# Fitting an antibody to an acidic face of an acyl carrier protein

How can a binder grip a surface crowded with negative charge? This site on an actinomycete acyl carrier protein mixes aspartates and glutamates with leucines and loop backbone. Covering such a surface displaces water, and its polar groups then need new partners. The binder is an antibody Fv. None of these designs has been made or assayed, so every structure and outcome is a prediction.

Target sequence: MSTHDMDELVRGALHEIAPEADLRGLAPADDLRETLGLDSLDFLQLVEVLSERTGVRIDEDDYPRLDTLAGTVEFLTSAPQRS

Starting antibody: VH: DVQLQESGPSLVKPSQTLSLTCSVTGDSVRGRAWSWIRKFPGNRLEYMGYVRGLSLTIYNPSLKSRISITRDTSKNQYYLDLNSVTTEDTATYYCANAPPRYWGQGTLVTVSA VL: DIVLTQSPATLSVTPGNSVSLSCRASQSILNDLHWYQQKSHESPRLLIKYASTLLSGIPSRFSGSGSGTDFTLSINSVETEDFGMYFCQQNFSSPRTFGGGTKLEIK

The two are predicted to dock like this:
Amino acid sequence: MSTHDMDELVRGALHEIAPEADLRGLAPADDLRETLGLDSLDFLQLVEVLSERTGVRIDEDDYPRLDTLAGTVEFLTSAPQRS
Amino acid sequence: DVQLQESGPSLVKPSQTLSLTCSVTGDSVRGRAWSWIRKFPGNRLEYMGYVRGLSLTIYNPSLKSRISITRDTSKNQYYLDLNSVTTEDTATYYCANAPPRYWGQGTLVTVSA
Amino acid sequence: DIVLTQSPATLSVTPGNSVSLSCRASQSILNDLHWYQQKSHESPRLLIKYASTLLSGIPSRFSGSGSGTDFTLSINSVETEDFGMYFCQQNFSSPRTFGGGTKLEIK
Repeated sequence: MSTHDMDELVRGALHEIAPEADLRGLAPADDLRETLGLDSLDFLQLVEVLSERTGVRIDEDDYPRLDTLAGTVEFLTSAPQRS
Repeated sequence: DVQLQESGPSLVKPSQTLSLTCSVTGDSVRGRAWSWIRKFPGNRLEYMGYVRGLSLTIYNPSLKSRISITRDTSKNQYYLDLNSVTTEDTATYYCANAPPRYWGQGTLVTVSA
Repeated sequence: DIVLTQSPATLSVTPGNSVSLSCRASQSILNDLHWYQQKSHESPRLLIKYASTLLSGIPSRFSGSGSGTDFTLSINSVETEDFGMYFCQQNFSSPRTFGGGTKLEIK
């Protein structure tokens, strides 16, 4: 999956867990939770949606790599998928 | 730089509505998350609630239906309305982004006859 | 509601000594625990986010640790400007809550 396609997937997942979010103002380096006002339960829902949509396993040790949109896209693009 | 400033009355009578304004510069209130937090005498902090995205408000259940947080994007302001106040609502009120990193200076509101 | 219990309520220290402040959550909040300092007549100041991440501009003598339910703020070699109130705060779930605070005062 291309970086562009993964970016759209992540934005779609963000919209699903936070339909009220204005993602057009979200810069790739912005902290997702701080910028969008998400709590940890929102973040865990995001992780679940991302894992389901991509087939990538996401563990607690991976969470620091998901701080930004760009980091999330990079993590999901480079991670091995379940087979 | 993001700056926030509270404004409104410093004295409110019991049973009235406490109404405060937070003026924001350096960022837009549209699409971001913004909160109201108060500090009671005795140094207890209460997270009153916040607004996020284009339409979502999340309130502390302890304030039930007494609280309303709204915003006006044309003025780049957001507001607190707290209905039916009592002397127990006497506190310093802060506006802040959510999660709170940038804070206003705080405004003391006294509820007294 | 997630209750954050801070201890001790008051901590007296001589400048130059090190201290640790405790915050305990009533349920696991993973690492969603943040530390604020509030000096007299000032607004709260965020020191540490997500248990251990020091904010830019905060002196390195401040550090945080812990996860789950037990969290610690450490101040190595307390300076006179460090006296004041310290609060922990969680954004794990609604309502967002603060701890009751620890007052750090000169001994």

Numbering is sequential along each chain. Antibody residues are marked heavy or light, and all others belong to the target. Each mutant is built on and compared with the parent sequence, the best design so far.

## Mutant 1

What happens with heavy R32K in CDR-H1 and light F92N in CDR-L3?

The mutant ranks far worse and is discarded. In the parent sequence, heavy R32 rests against T35, while light F92 covers S40 and L41 and forms backbone hydrogen bonds with both. Asparagine offers a leucine little nonpolar surface, which may matter, but the mutant cannot be placed reliably on the target.

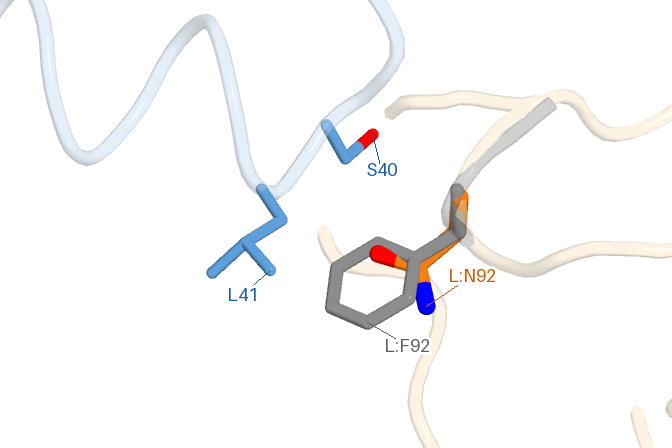
Light F92N beside S40 and L41, with the old side chain gray, the new one orange and target residues blue. Each close-up shows one of several predicted models, with close polar atoms joined by dashes; a bond that most other predictions lack is treated as absent in the text.

## Mutant 2

How do heavy G31R in CDR-H1 and light L30Y in CDR-L1 fare?

They come out far behind in the prediction and are dropped. Heavy G31 only grazes D22 and T35, and light L30 meets L44, leucine against leucine. Both replacements add bulk and might crowd the interface, though the binding geometry is too uncertain to tell.

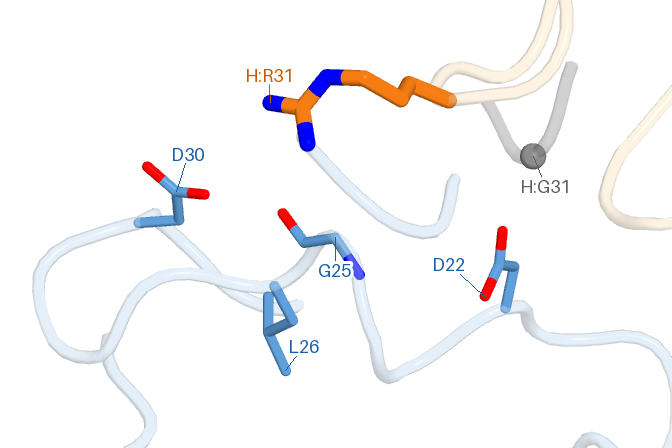
Heavy G31R, overlaid on the parent's pose, with D22, G25, L26 and D30.

## Mutant 3

What follows from heavy Y50L and heavy R52Y, both in CDR-H2?

The pair is far inferior by the score, so the parent sequence stays. Heavy Y50 skims G37 and D39, whereas heavy R52 forms salt bridges with E20 and D42 and a hydrogen bond to the G37 backbone. No dependable pose emerges, perhaps because tyrosine cannot balance those acids.

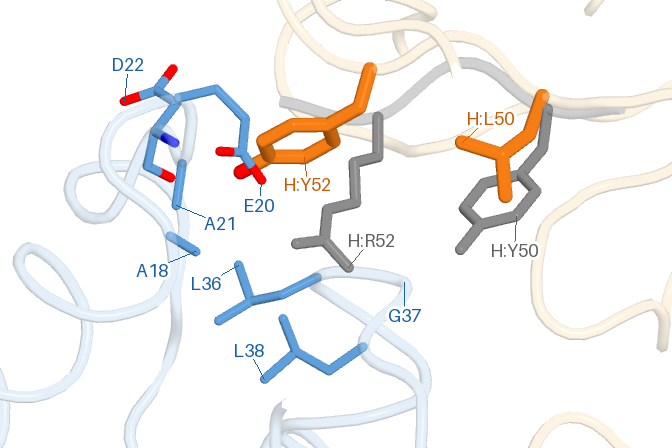
Heavy Y50L and heavy R52Y, overlaid on the parent's pose, with E20, L36 and G37.

## Mutant 4

What about heavy R52M with light N91H in CDR-L3?

This mutant is expected to be a much weaker binder and is set aside. Methionine keeps much of arginine's reach but lacks its charge, and histidine puts a ring where light N91 bonds through its backbone to S40. With the pose unresolved, neither mutation can be singled out.

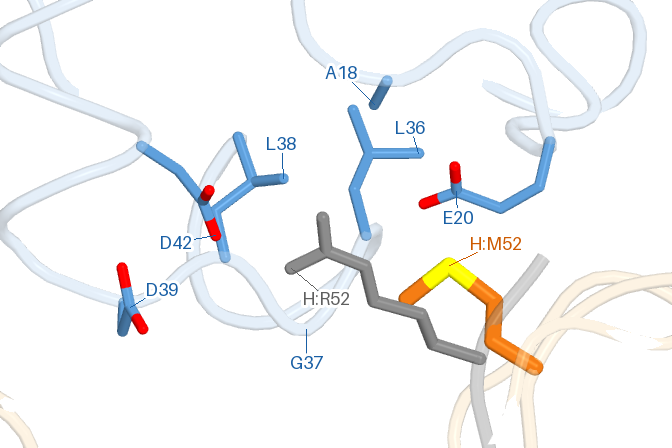
Heavy R52M, overlaid on the parent's pose, with E20, G37 and D42.

## Mutant 5

How does CDR-H1 respond to heavy R32L and heavy A33Y?

The mutant ranks far worse and is not kept. Leucine removes a positive charge beside T35, and tyrosine replaces a small alanine that brushes T35, L36 and G37. The ring may lack room, but the model finds no convincing placement from which to judge.

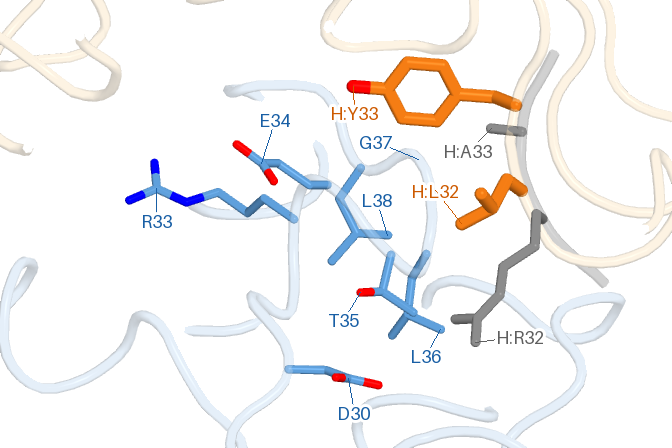
Heavy R32L and heavy A33Y with T35, L36 and G37.

## Mutant 6

What do light N91D and light R96K do in CDR-L3?

They come out behind in the prediction, leaving the parent sequence unchanged. Light K96 trades arginine's hydrogen bond to the G37 backbone for a salt bridge with D39, and light D32 gains one with R33. However, light D91 loses the backbone bond to S40 and brings negative charge near D39, which may offset those gains.

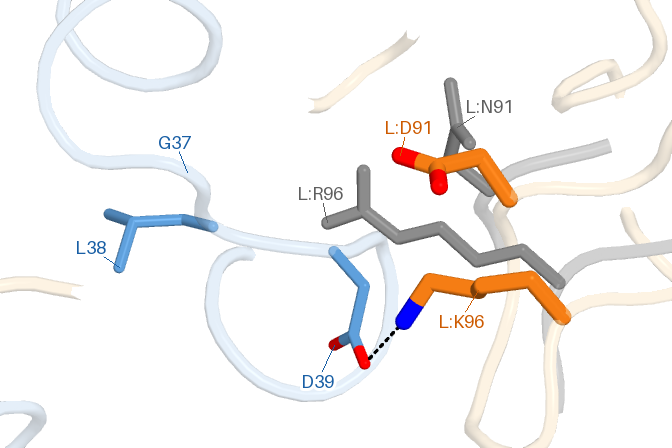
Light N91D and light R96K with G37, L38 and D39.

## Mutant 7

What is the effect of heavy P99V in CDR-H3?

The mutant is superior by the score and becomes the parent sequence. Valine leans on E34 as proline did, and the gains lie elsewhere: heavy R32 forms a salt bridge with D30, and heavy Y50 settles against G37, hydrogen bonding to its backbone. Removing proline's constraint plausibly lets the antibody seat better.

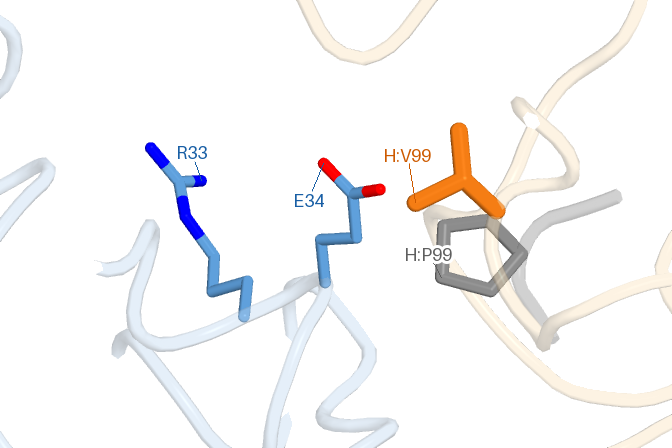
Heavy P99V with R33 and E34.

## Mutant 8

Where do heavy R32S and light F92I leave the design?

It falls far behind in the prediction, and both mutations are dropped. Heavy R32 now reaches the G25 backbone, D30 and T35, a span that short, neutral serine cannot cover. Isoleucine stays nonpolar but lacks light F92's flat ring against S40 and L41. Either could be responsible, since no trustworthy pose is found.

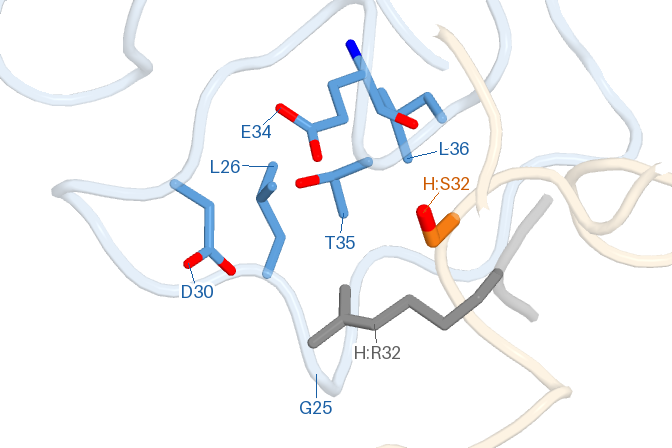
Heavy R32S, overlaid on the parent's pose, with G25, D30 and T35.

## Mutant 9

How does the combination of heavy Y50R and light L30D perform?

It ranks far worse and is discarded. Heavy R50 keeps the hydrogen bond to G37 and, along with light R96, gains a salt bridge to D39. Yet heavy positions 50 and 52 no longer lie snugly against G37, heavy L54 leaves D22, and light D30 abandons L44. Added charge pairs apparently fail to repay the lost packing.

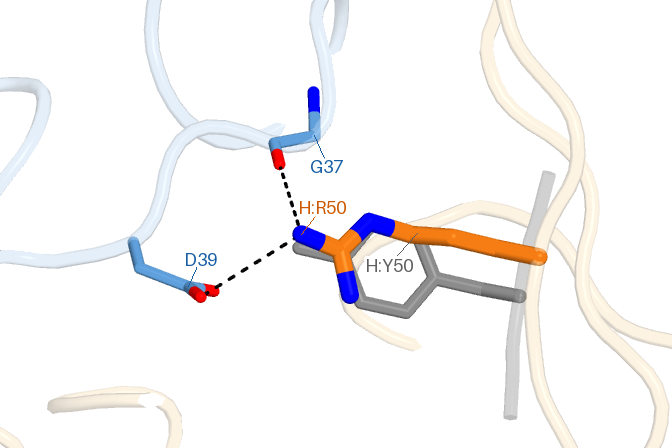
Heavy Y50R with G37 and D39.

## Mutant 10

What comes of heavy G53N and heavy L54D in CDR-H2?

The mutant is expected to be a stronger binder and takes over as the parent sequence. Where glycine hardly reached the target, heavy N53 nestles against A21, D22 and L36 and hydrogen bonds to the backbones of the last two. Heavy D54 lies against A18, E20 and A21, giving up leucine's backbone bond to E20 and contact with D22. Heavy R52 loses E20 and its bond to G37. The closer fit at heavy 53 may outweigh these losses, though the mutations are not separated.

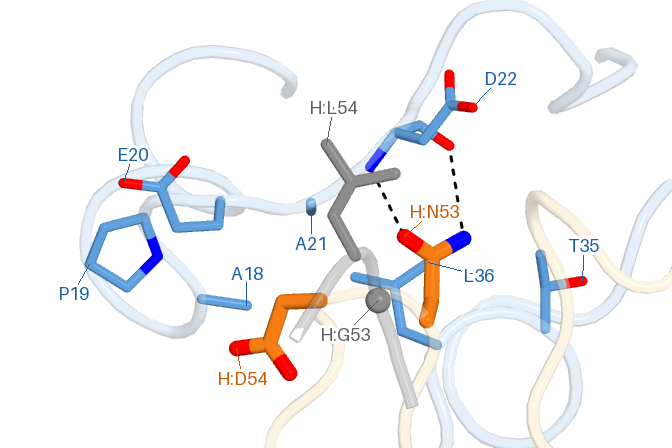
Heavy G53N and heavy L54D with A18, E20, A21, D22 and L36.

## Mutant 11

What happens with heavy N53F and light Y50Q, the latter in CDR-L2?

The mutant ranks about level, and the parent sequence is retained. Heavy F53 loses the hydrogen bond to D22 but keeps the backbone bond to L36 and lies among nonpolar A18, A21, L23 and L36. Light Q50 only grazes R33, where tyrosine made firm contact. Light K49 gains a salt bridge with E34 while several other contacts lapse, so gains and losses may cancel.

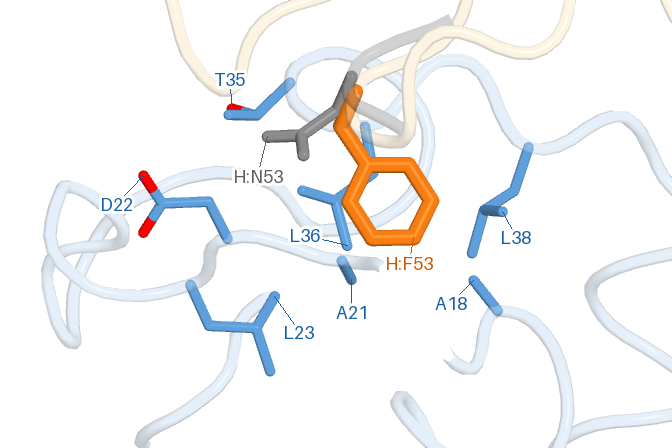
Heavy N53F with A18, A21, L23 and L36.

## Mutant 12

How do heavy D54H and heavy Y102A, in CDR-H3, compare with the parent sequence?

They are far inferior by the score and go no further. Heavy H54 drifts from A18, E20 and A21, and heavy A102 loses tyrosine's faint touch on E34. Heavy R52, N53 and L56 gain contacts with E20, but heavy N53 loses its bonds to D22 and L36. This suggests a less favorable seating of CDR-H2, which either mutation could cause.

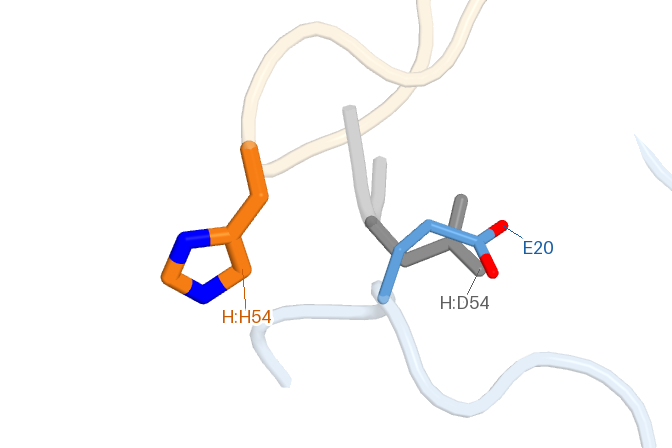
Heavy D54H with E20, the parent binder overlaid on the new pose.

## Mutant 13

What is the result of heavy G31L with heavy R52T?

A much weaker binder is predicted, so neither mutation is carried on. Heavy L31 gains contact with D22 and G25, which glycine lacks the side chain to make. Short, neutral heavy T52 loses the D42 salt bridge and close fit to G37, and heavy N53 loses its backbone bond to L36. Removing the arginine is the likelier cause, as every mutant lacking it fares badly.

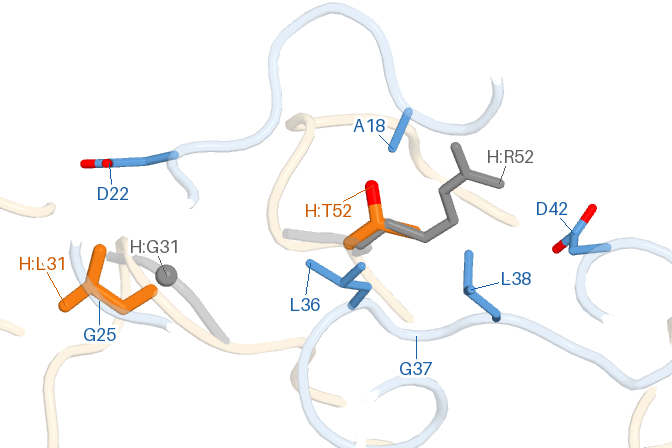
Heavy G31L and heavy R52T with D22, G25, G37 and D42.

## Mutant 14

How does heavy N53F fare alongside light N91Y?

The mutant ranks far worse and is dropped. Heavy F53 makes the same contacts as in mutant 11, while light Y91 loses the backbone bond to S40 and only skims L38, D39 and S40. New bonds to R33 and G37 do not rescue it. Since heavy F53 was tolerated with a different partner, suspicion falls on light Y91.

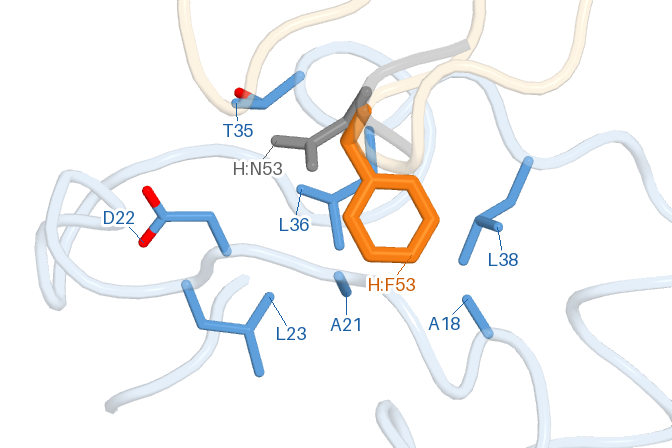
Heavy N53F with A18, A21, L23 and L36.

## Mutant 15

What do heavy G31L and heavy V99M do together?

They come out ahead in the prediction and form the new parent sequence. Heavy L31 lies against D22, while heavy R30 and N53 lose their packing there. Heavy M99 keeps valine's contact with E34. Light Y50 gains contact with D31 and D67, hydrogen bonding to D31, although light F92 loses its backbone bond to L41. The longer side chains may adjust how the antibody sits, but their shares are unknown.

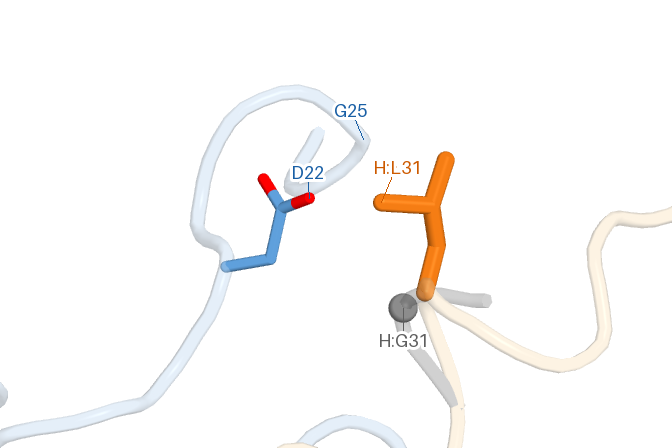
Heavy G31L with D22 and G25.

## Mutant 16

What does heavy N97K do in CDR-H3?

The mutant is inferior by the score, and the parent sequence stands. Heavy N97 hydrogen bonds to E34, whereas lysine, despite its complementary charge, finds no lasting partner. Heavy A98 and light K49 pick up E34, but heavy R32 leaves T35 and heavy Y50 leaves G37. Asparagine's shorter reach seems to suit this position.

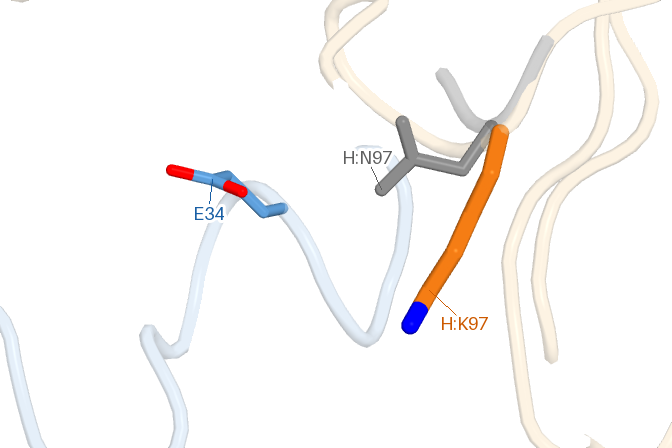
Heavy N97K with E34.

## The resulting design

Mutant 15 is the best overall, ranking far better than the start with a confidently modelled interface. It carries heavy G31L, G53N, L54D and P99M, the last by way of valine. The light chain is unchanged.

Final antibody: VH: DVQLQESGPSLVKPSQTLSLTCSVTGDSVRLRAWSWIRKFPGNRLEYMGYVRNDSLTIYNPSLKSRISITRDTSKNQYYLDLNSVTTEDTATYYCANAMPRYWGQGTLVTVSA VL: DIVLTQSPATLSVTPGNSVSLSCRASQSILNDLHWYQQKSHESPRLLIKYASTLLSGIPSRFSGSGSGTDFTLSINSVETEDFGMYFCQQNFSSPRTFGGGTKLEIK

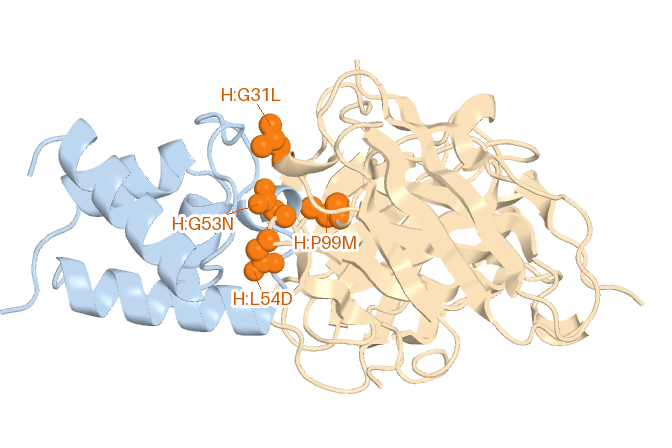
The final complex, with the target pale blue, the binder pale orange and side chains that differ from the start as orange spheres.

## What this target wants

The predictions favor long, positive side chains placed to reach particular acids: heavy R30 to D22, heavy R32 to D30, heavy R52 to D42, heavy R101 to E34 and framework light K49 to D31. They also favor a close fit to the target's backbone, supplied by small heavy A33 at T35, aromatic heavy Y50 at G37, heavy N53 at D22 and L36, and light N91 at S40.

Nonpolar and aromatic side chains complete the modelled interface, with light F92 on L41, light L30 on L44, light Y50 across D31, R33 and D67, and heavy L31 on D22. Beside E34, the preference is for asparagine over lysine at heavy 97 and for a nonpolar residue such as valine or methionine over proline at heavy 99. Heavy 53 appears to tolerate a ring, and heavy D54 shows that an acid can be accommodated.

The predictions discourage replacing heavy R32 or R52, or light L30, N91 or F92, although all of that evidence comes from paired mutations. They also discourage adding positive charge simply because the target is acidic, since new salt bridges do not rescue mutants that lose packing or backbone hydrogen bonds.